# Reshaping a nanobody's interface with a RelE/ParE family toxin

The target was a bacterial RelE/ParE family toxin from a type II toxin-antitoxin system.

Target sequence: MLTLNLTNDAVKFVNGLPPKQYTQVMRKVIDLLRNPRPNDSIQLKGATDGERRTDIGEYRIIYRHDEGALYIDVIGKRNDGAVYR

Starting nanobody, numbered sequentially along the chain: EVQLVESGGGLVQPGGSLRLSCAASGFTFSDATMSWVRQAPGKGLEWIGRIYTPGLRLYNPSLKSLVTISRDNSKNTLYLQMNSLRAEDTATYYCAKNKDPNSLSYGPSAMDYWGQGTTVTVSS

Computed backbone of the complex, before any changes:
Amino acid sequence: MLTLNLTNDAVKFVNGLPPKQYTQVMRKVIDLLRNPRPNDSIQLKGATDGERRTDIGEYRIIYRHDEGALYIDVIGKRNDGAVYR
Amino acid sequence: EVQLVESGGGLVQPGGSLRLSCAASGFTFSDATMSWVRQAPGKGLEWIGRIYTPGLRLYNPSLKSLVTISRDNSKNTLYLQMNSLRAEDTATYYCAKNKDPNSLSYGPSAMDYWGQGTTVTVSS
Repeated sequence: MLTLNLTNDAVKFVNGLPPKQYTQVMRKVIDLLRNPRPNDSIQLKGATDGERRTDIGEYRIIYRHDEGALYIDVIGKRNDGAVYR
Repeated sequence: EVQLVESGGGLVQPGGSLRLSCAASGFTFSDATMSWVRQAPGKGLEWIGRIYTPGLRLYNPSLKSLVTISRDNSKNTLYLQMNSLRAEDTATYYCAKNKDPNSLSYGPSAMDYWGQGTTVTVSS
């Protein structure tokens, strides 16, 4: 069973969501506790410590996991595409 | 008043290394997501990467192997280590503060404060 660890910024982000979006995002987080490698999860490009991303609706969850814990590093709106390059 | 002051730029030979610093003041540095951005002469802005408050670092994939971003919250300082520098890395390097610490946006509109930049010239 994985323990859940959320950063303070991730908590602030979800607590600012309307109730429907809060439920949508937090249900995805609960699903990650049961399976940290769902089919839509991929290794985050440009990250350095094995961070993964998974999406739900307009939102992206950036996280890590080990044998005992799930670490939610960032929850934010999905990027609108690069303005640079 | 928010201030970001880059330093450590200069002339370096190809293959060399350089560490840039960004001294921050006027905000709680440890609560901020910080970014590095560069602009080569005659080119647009290129996002290098960012470091989130818990220490997650996210790089432009094309630069990931060449750069390392770090921070020292006790000194209110952001760092950029660059290795194996090439002529195409000649640019002005900017430190920037993200508006939203949870931002996933790369664009310049995601930044609310910018430093004045420090110039790196890679030349033989």

All structures and binding outcomes here were computed predictions, and none was measured.

## The CDR3 and CDR2 loops

The first mutant changed binder Asp100 to Asn, at a CDR3 position with no steady target contact. It showed essentially unchanged predicted binding, and the starting design remained the incumbent. Asn100 made no lasting contact either, which may explain why removing the charge mattered little.

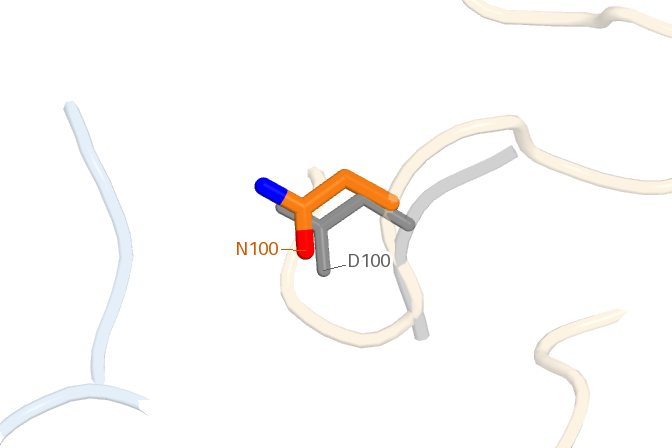
Binder Asp100 to Asn, with the old side chain gray and the new one orange; target residues, blue in close-ups, were too distant to draw. Only one of the repeated predictions is pictured each time, with dashes for its possible hydrogen bonds; the text counts only contacts that most of the models share.

Next came binder Leu56 to Arg with Gly107 to Val. Leu56 had packed against target Glu51, while Gly107 had grazed target Tyr84. In summary, the pair was a large predicted setback. No reliable bound arrangement emerged, so neither replacement could be singled out.

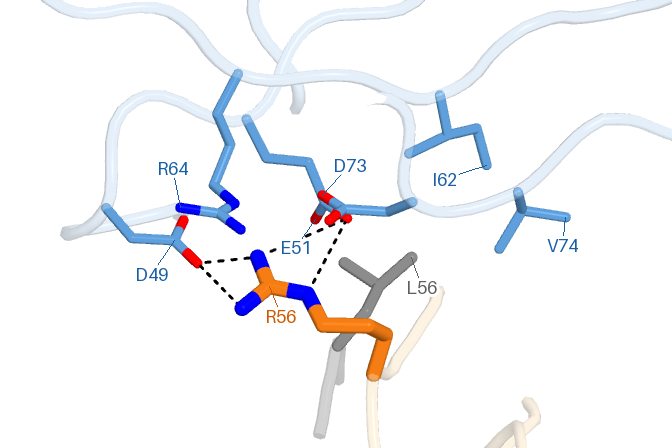
Binder Leu56 to Arg, with target residues including Glu51, Ile62 and Arg64.

Another mutant combined binder Pro54 to Gln with Gly107 to Asp. Pro54 had rested on target Thr7, and Gly107 had brushed target Tyr84. Grafting both onto the incumbent improved its modelled grip, and both were carried forward. Gln54 kept the Thr7 contact and added a hydrogen bond to the backbone of target Asp73, which proline cannot donate. Asp107 had no steady partner. The new bond plausibly helped, although this mutant did not separate the replacements.

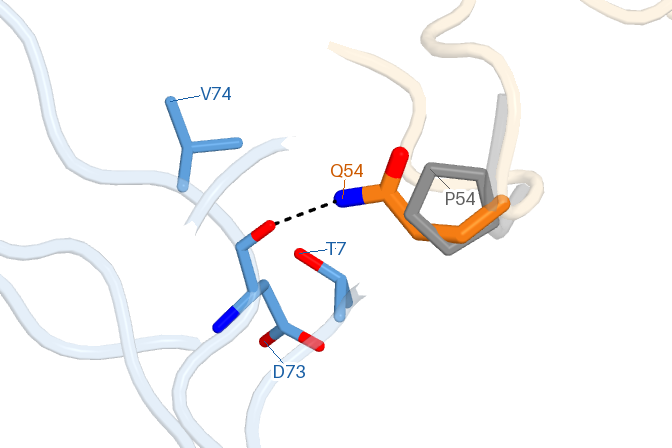
Binder Pro54 to Gln, beside target Thr7, Asp73 and Val74.

Binder Leu58 to Ile altered a side chain lying against target Leu44, Gly46 and Ala47. The effect on predicted binding was favorable, and this mutant became the incumbent. Ile58 touched the same residues, while binder Lys64 gained packing against target Thr48, and binder Leu104 against target Lys77. Branching nearer the backbone may have seated the nanobody better, even though binder Asp100 now approached the like charge of target Asp80.

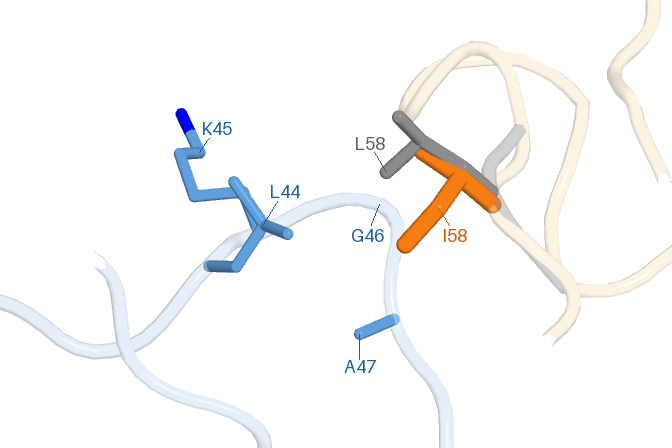
Binder Leu58 to Ile, along target Leu44 through Ala47.

Binder Thr53 to Ile replaced a residue hydrogen-bonded to target Asp9. The prediction was a far poorer binder than the incumbent. Ile53 merely leaned on Asp9, and binder Lys64 lost its contact with target Thr48. Offering a carboxylate a hydrocarbon in place of a hydroxyl was probably costly.

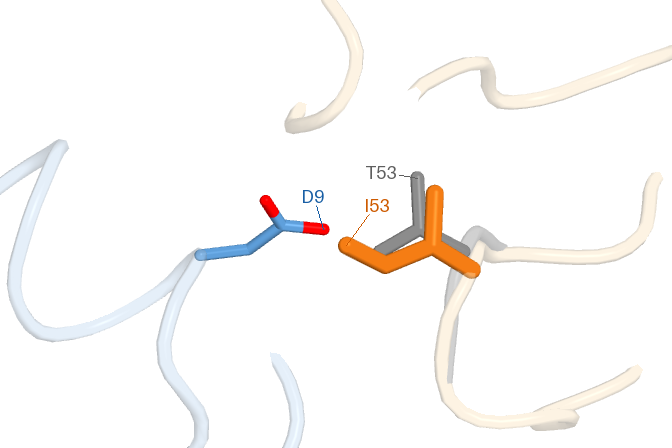
Binder Thr53 to Ile, beside target Asp9.

Binder Tyr106 to Pro removed an aromatic ring that had lain against target Tyr84. Seemingly, the mutant's computed affinity was about the same as the incumbent's, and Tyr106 stayed. Pro106 made no steady contact, suggesting that this aromatic pairing was dispensable.

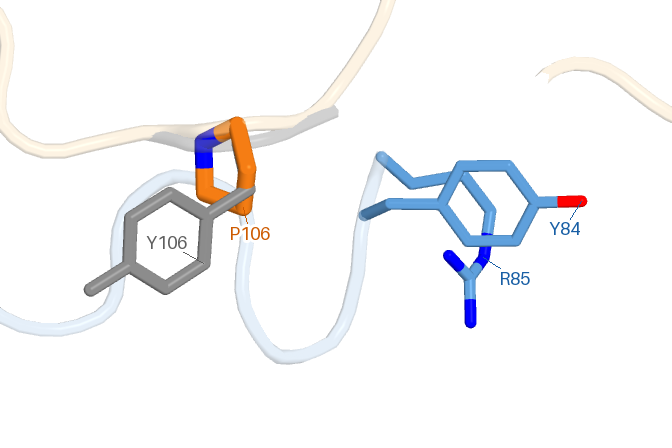
Binder Tyr106 to Pro, near target Tyr84 and Arg85.

## CDR2 along the target backbone

Binder Leu56 to Asp was paired with Tyr59 to Trp. Leu56 had touched target Glu51, while Tyr59 had packed against target Thr48 and shared a backbone-to-backbone hydrogen bond with target Gly46. The mutant showed far poorer predicted binding and could not be placed confidently on the target. Repulsion from Glu51 or the larger ring could have contributed.

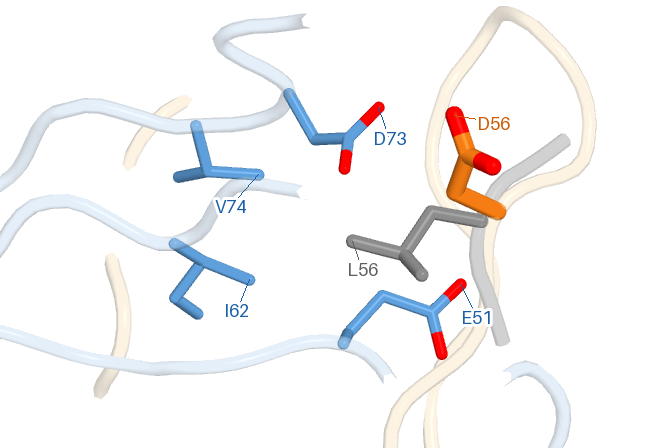
Binder Leu56 to Asp, overlaid on the earlier design's pose, with target Glu51, Ile62, Asp73 and Val74.

Binder Gln54 to Ile changed the residue that touched target Thr7 and bonded to the backbone of target Asp73. In summary, this was a predicted setback. Ile54 packed against both but lacked the hydrogen bond, and binder Lys64 lost its bond to the backbone of target Lys45. This supported the inference that glutamine's polar amide mattered beyond filling space.

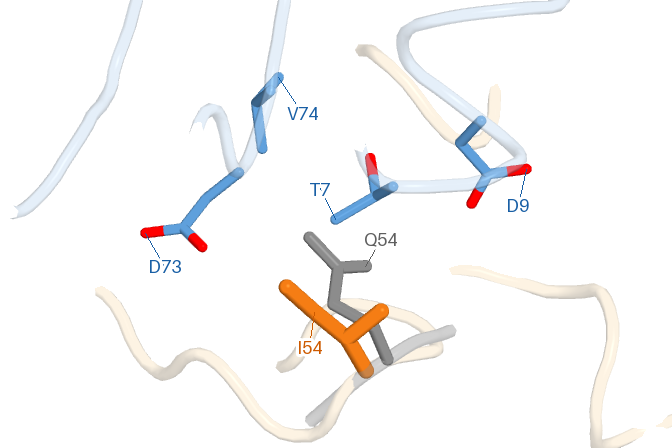
Binder Gln54 to Ile, among target Thr7, Asp9, Asp73 and Val74.

Binder Tyr59 to Ala shortened the residue that met target Gly46 and Thr48. Adding it to the incumbent greatly loosened the modelled grip. The backbone bond to Gly46 survived, but the Thr48 packing vanished, and binder Lys64 let go of target Lys45 and Thr48. The ring probably both covered this loop and supported neighboring contacts.

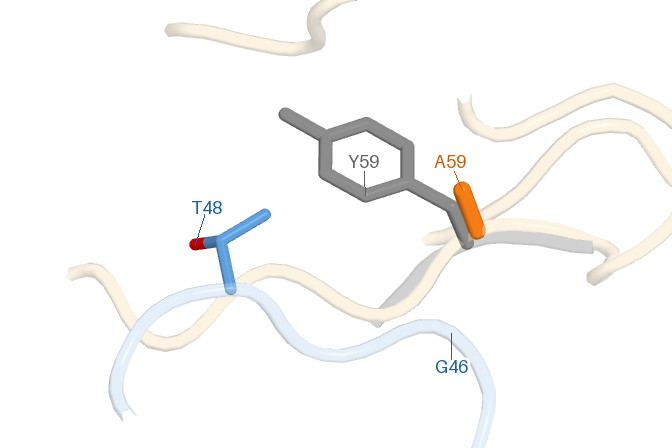
Binder Tyr59 to Ala, beside target Gly46 and Thr48.

## CDR3 and its CDR2 neighbors

Binder Tyr52 to Ser came with Ser105 to Arg. Tyr52 had rested on target Val74, and Ser105 had hydrogen-bonded to the backbone of target Asp80. The computed effect on binding was strongly detrimental, with no dependable model of the complex. Lost nonpolar packing and crowding by arginine were both possible causes.

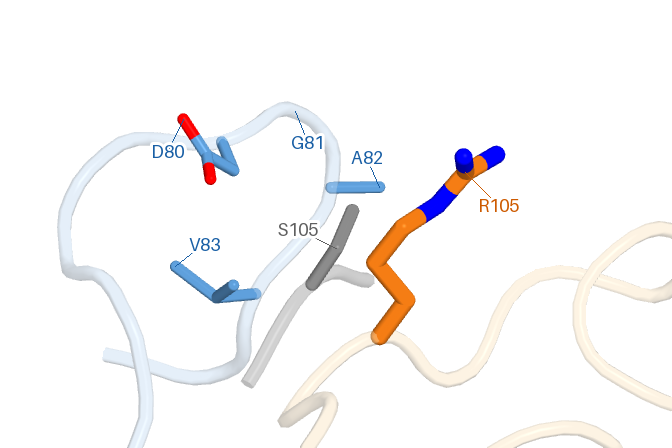
Binder Ser105 to Arg, along target Asp80 through Val83.

The next mutant joined binder Tyr52 to Ile with Asp107 to Ser. In the incumbent, these residues touched target Val74 and Gly81, respectively. With both replacements, the nanobody was expected to be a much poorer binder. Its placement was uncertain, leaving no contacts to explain the drop.

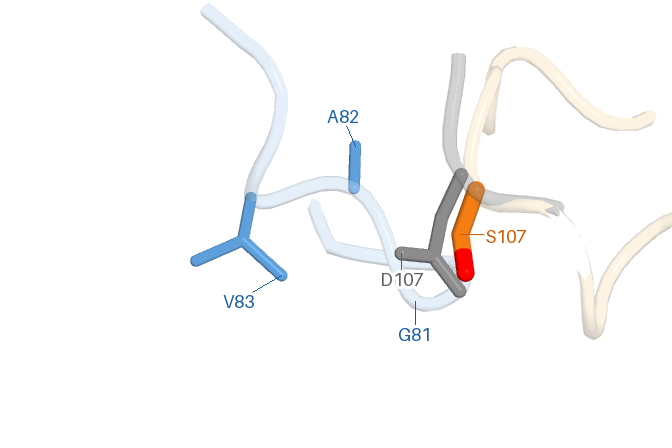
Binder Asp107 to Ser, overlaid on the earlier design's pose, with target Gly81, Ala82 and Val83.

Binder Asn102 to Ile replaced a residue that bonded to the backbone of target Asp9 and nestled against Asp9 and Phe13. The mutant's predicted affinity appeared far lower than the incumbent's. No convincing bound structure resulted, perhaps because a branched hydrocarbon could reproduce neither the amide's shape nor its hydrogen bonding.

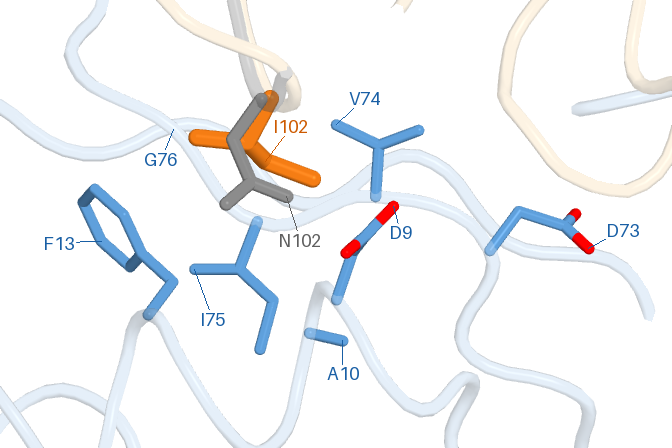
Binder Asn102 to Ile, overlaid on the earlier design's pose, with target residues including Asp9, Ala10 and Phe13.

Binder Arg57 to Gly accompanied Leu104 to Arg. Arg57 had only skimmed target Gly46 and Ala47, whereas Leu104 had sat among target Arg60, Ile62, Gly76 and Lys77. This mutant showed much poorer computed binding and no well-defined pose. A positive charge near Arg60 and Lys77 may have been repelled, though glycine could also have made CDR2 too flexible.

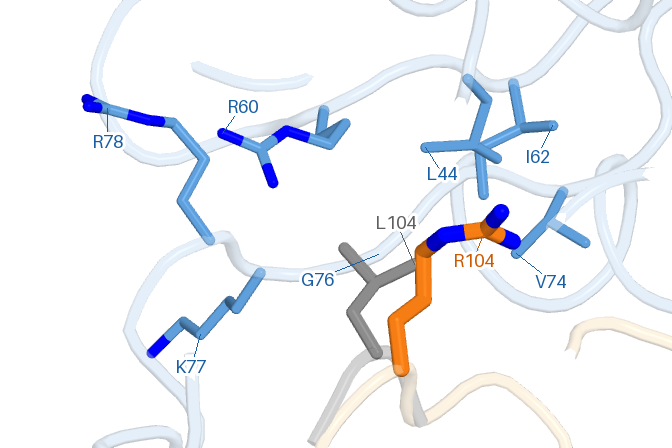
Binder Leu104 to Arg, overlaid on the earlier design's pose, with target residues including Arg60, Ile62 and Lys77.

Binder Ser103 to His enlarged a residue in glancing contact with target Asp80. In summary, the prediction was a major setback. His103 still only brushed Asp80, binder Asp100 no longer lay near that like charge, and binder Asn102 gained a hydrogen bond to the backbone of target Ile75. These contacts did not explain the loss.

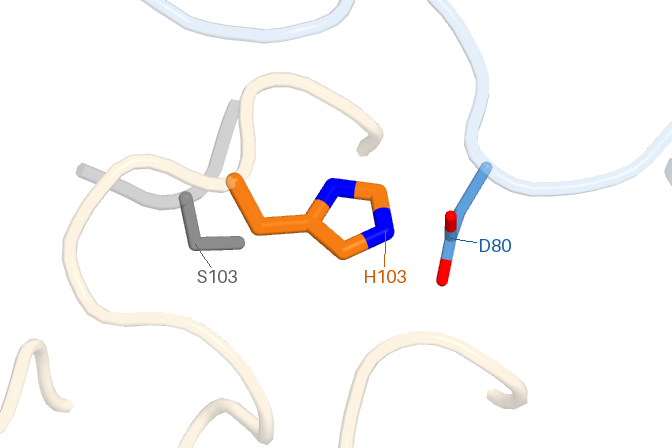
Binder Ser103 to His, beside target Asp80.

Binder Tyr52 to Met and Ser105 to Leu changed the partners of target Val74 and the Asp80 backbone, respectively. Grafting them onto the incumbent sharply weakened its predicted grip, and no trustworthy pose was found. Losing either the aromatic ring or the small hydroxyl side chain could have been responsible.

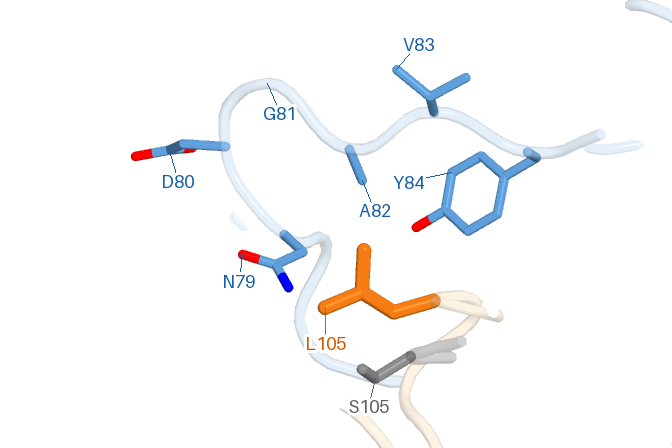
Binder Ser105 to Leu, along target Asn79 through Tyr84.

## The target loop around Gly46

Binder Tyr59 to Arg exchanged the residue contacting target Gly46 and Thr48 for a flexible, charged one. The effect on modelled binding was detrimental. Arg59 kept the backbone bond to Gly46 but lost the Thr48 packing, while binder Lys64 lost contacts with target Lys45, Gly46 and Ala47. As with alanine, the backbone bond alone seemed insufficient.

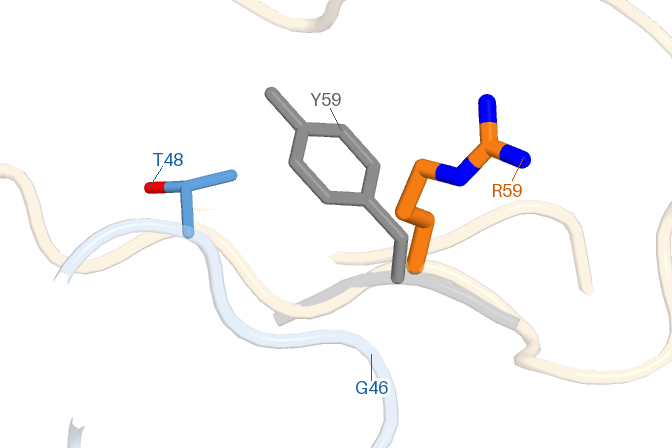
Binder Tyr59 to Arg, beside target Gly46 and Thr48.

## The whole interface

The best design carried Pro54 to Gln, Leu58 to Ile and Gly107 to Asp. It was predicted to bind far better than the starting nanobody, with moderate confidence in its modelled interface.

Final sequence: EVQLVESGGGLVQPGGSLRLSCAASGFTFSDATMSWVRQAPGKGLEWIGRIYTQGLRIYNPSLKSLVTISRDNSKNTLYLQMNSLRAEDTATYYCAKNKDPNSLSYDPSAMDYWGQGTTVTVSS

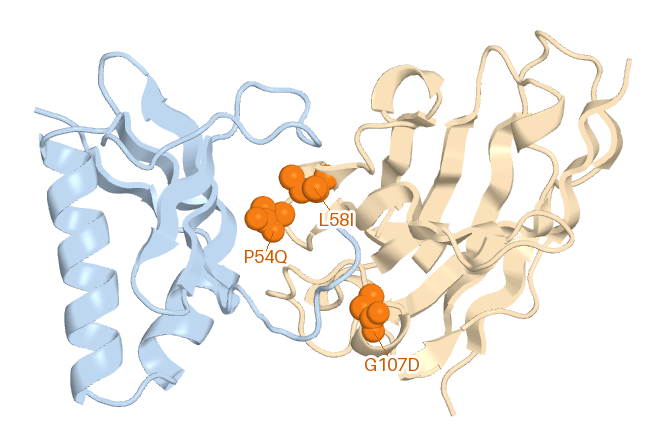
The final complex, with the target pale blue, the binder pale orange and side chains differing from the start as orange spheres.

The predictions favored hydrogen-bonding side chains where the target offered polar partners: binder Thr53 and Asn102 at target Asp9, and binder Gln54 at the backbone of target Asp73. Along the target's Leu44 to Thr48 loop, they favored a branched, nonpolar Ile58 and an aromatic Tyr59 in the binder, supported by framework Lys64.

The favored binder also kept aromatic Tyr52 on target Val74, nonpolar Leu56 by target Glu51, nonpolar Leu104 by target Ile62 and small, polar Ser105 at target Asp80, with Asp107 against target Gly81. Those preferences were less certain because these positions changed only in pairs. Binder positions 100 and 106 each tolerated the one replacement tried.

The predictions argued against isoleucine at binder positions 53, 54 and 102, against removing the ring at 59 or placing histidine at 103, and, more tentatively, against charge at 56 or 104.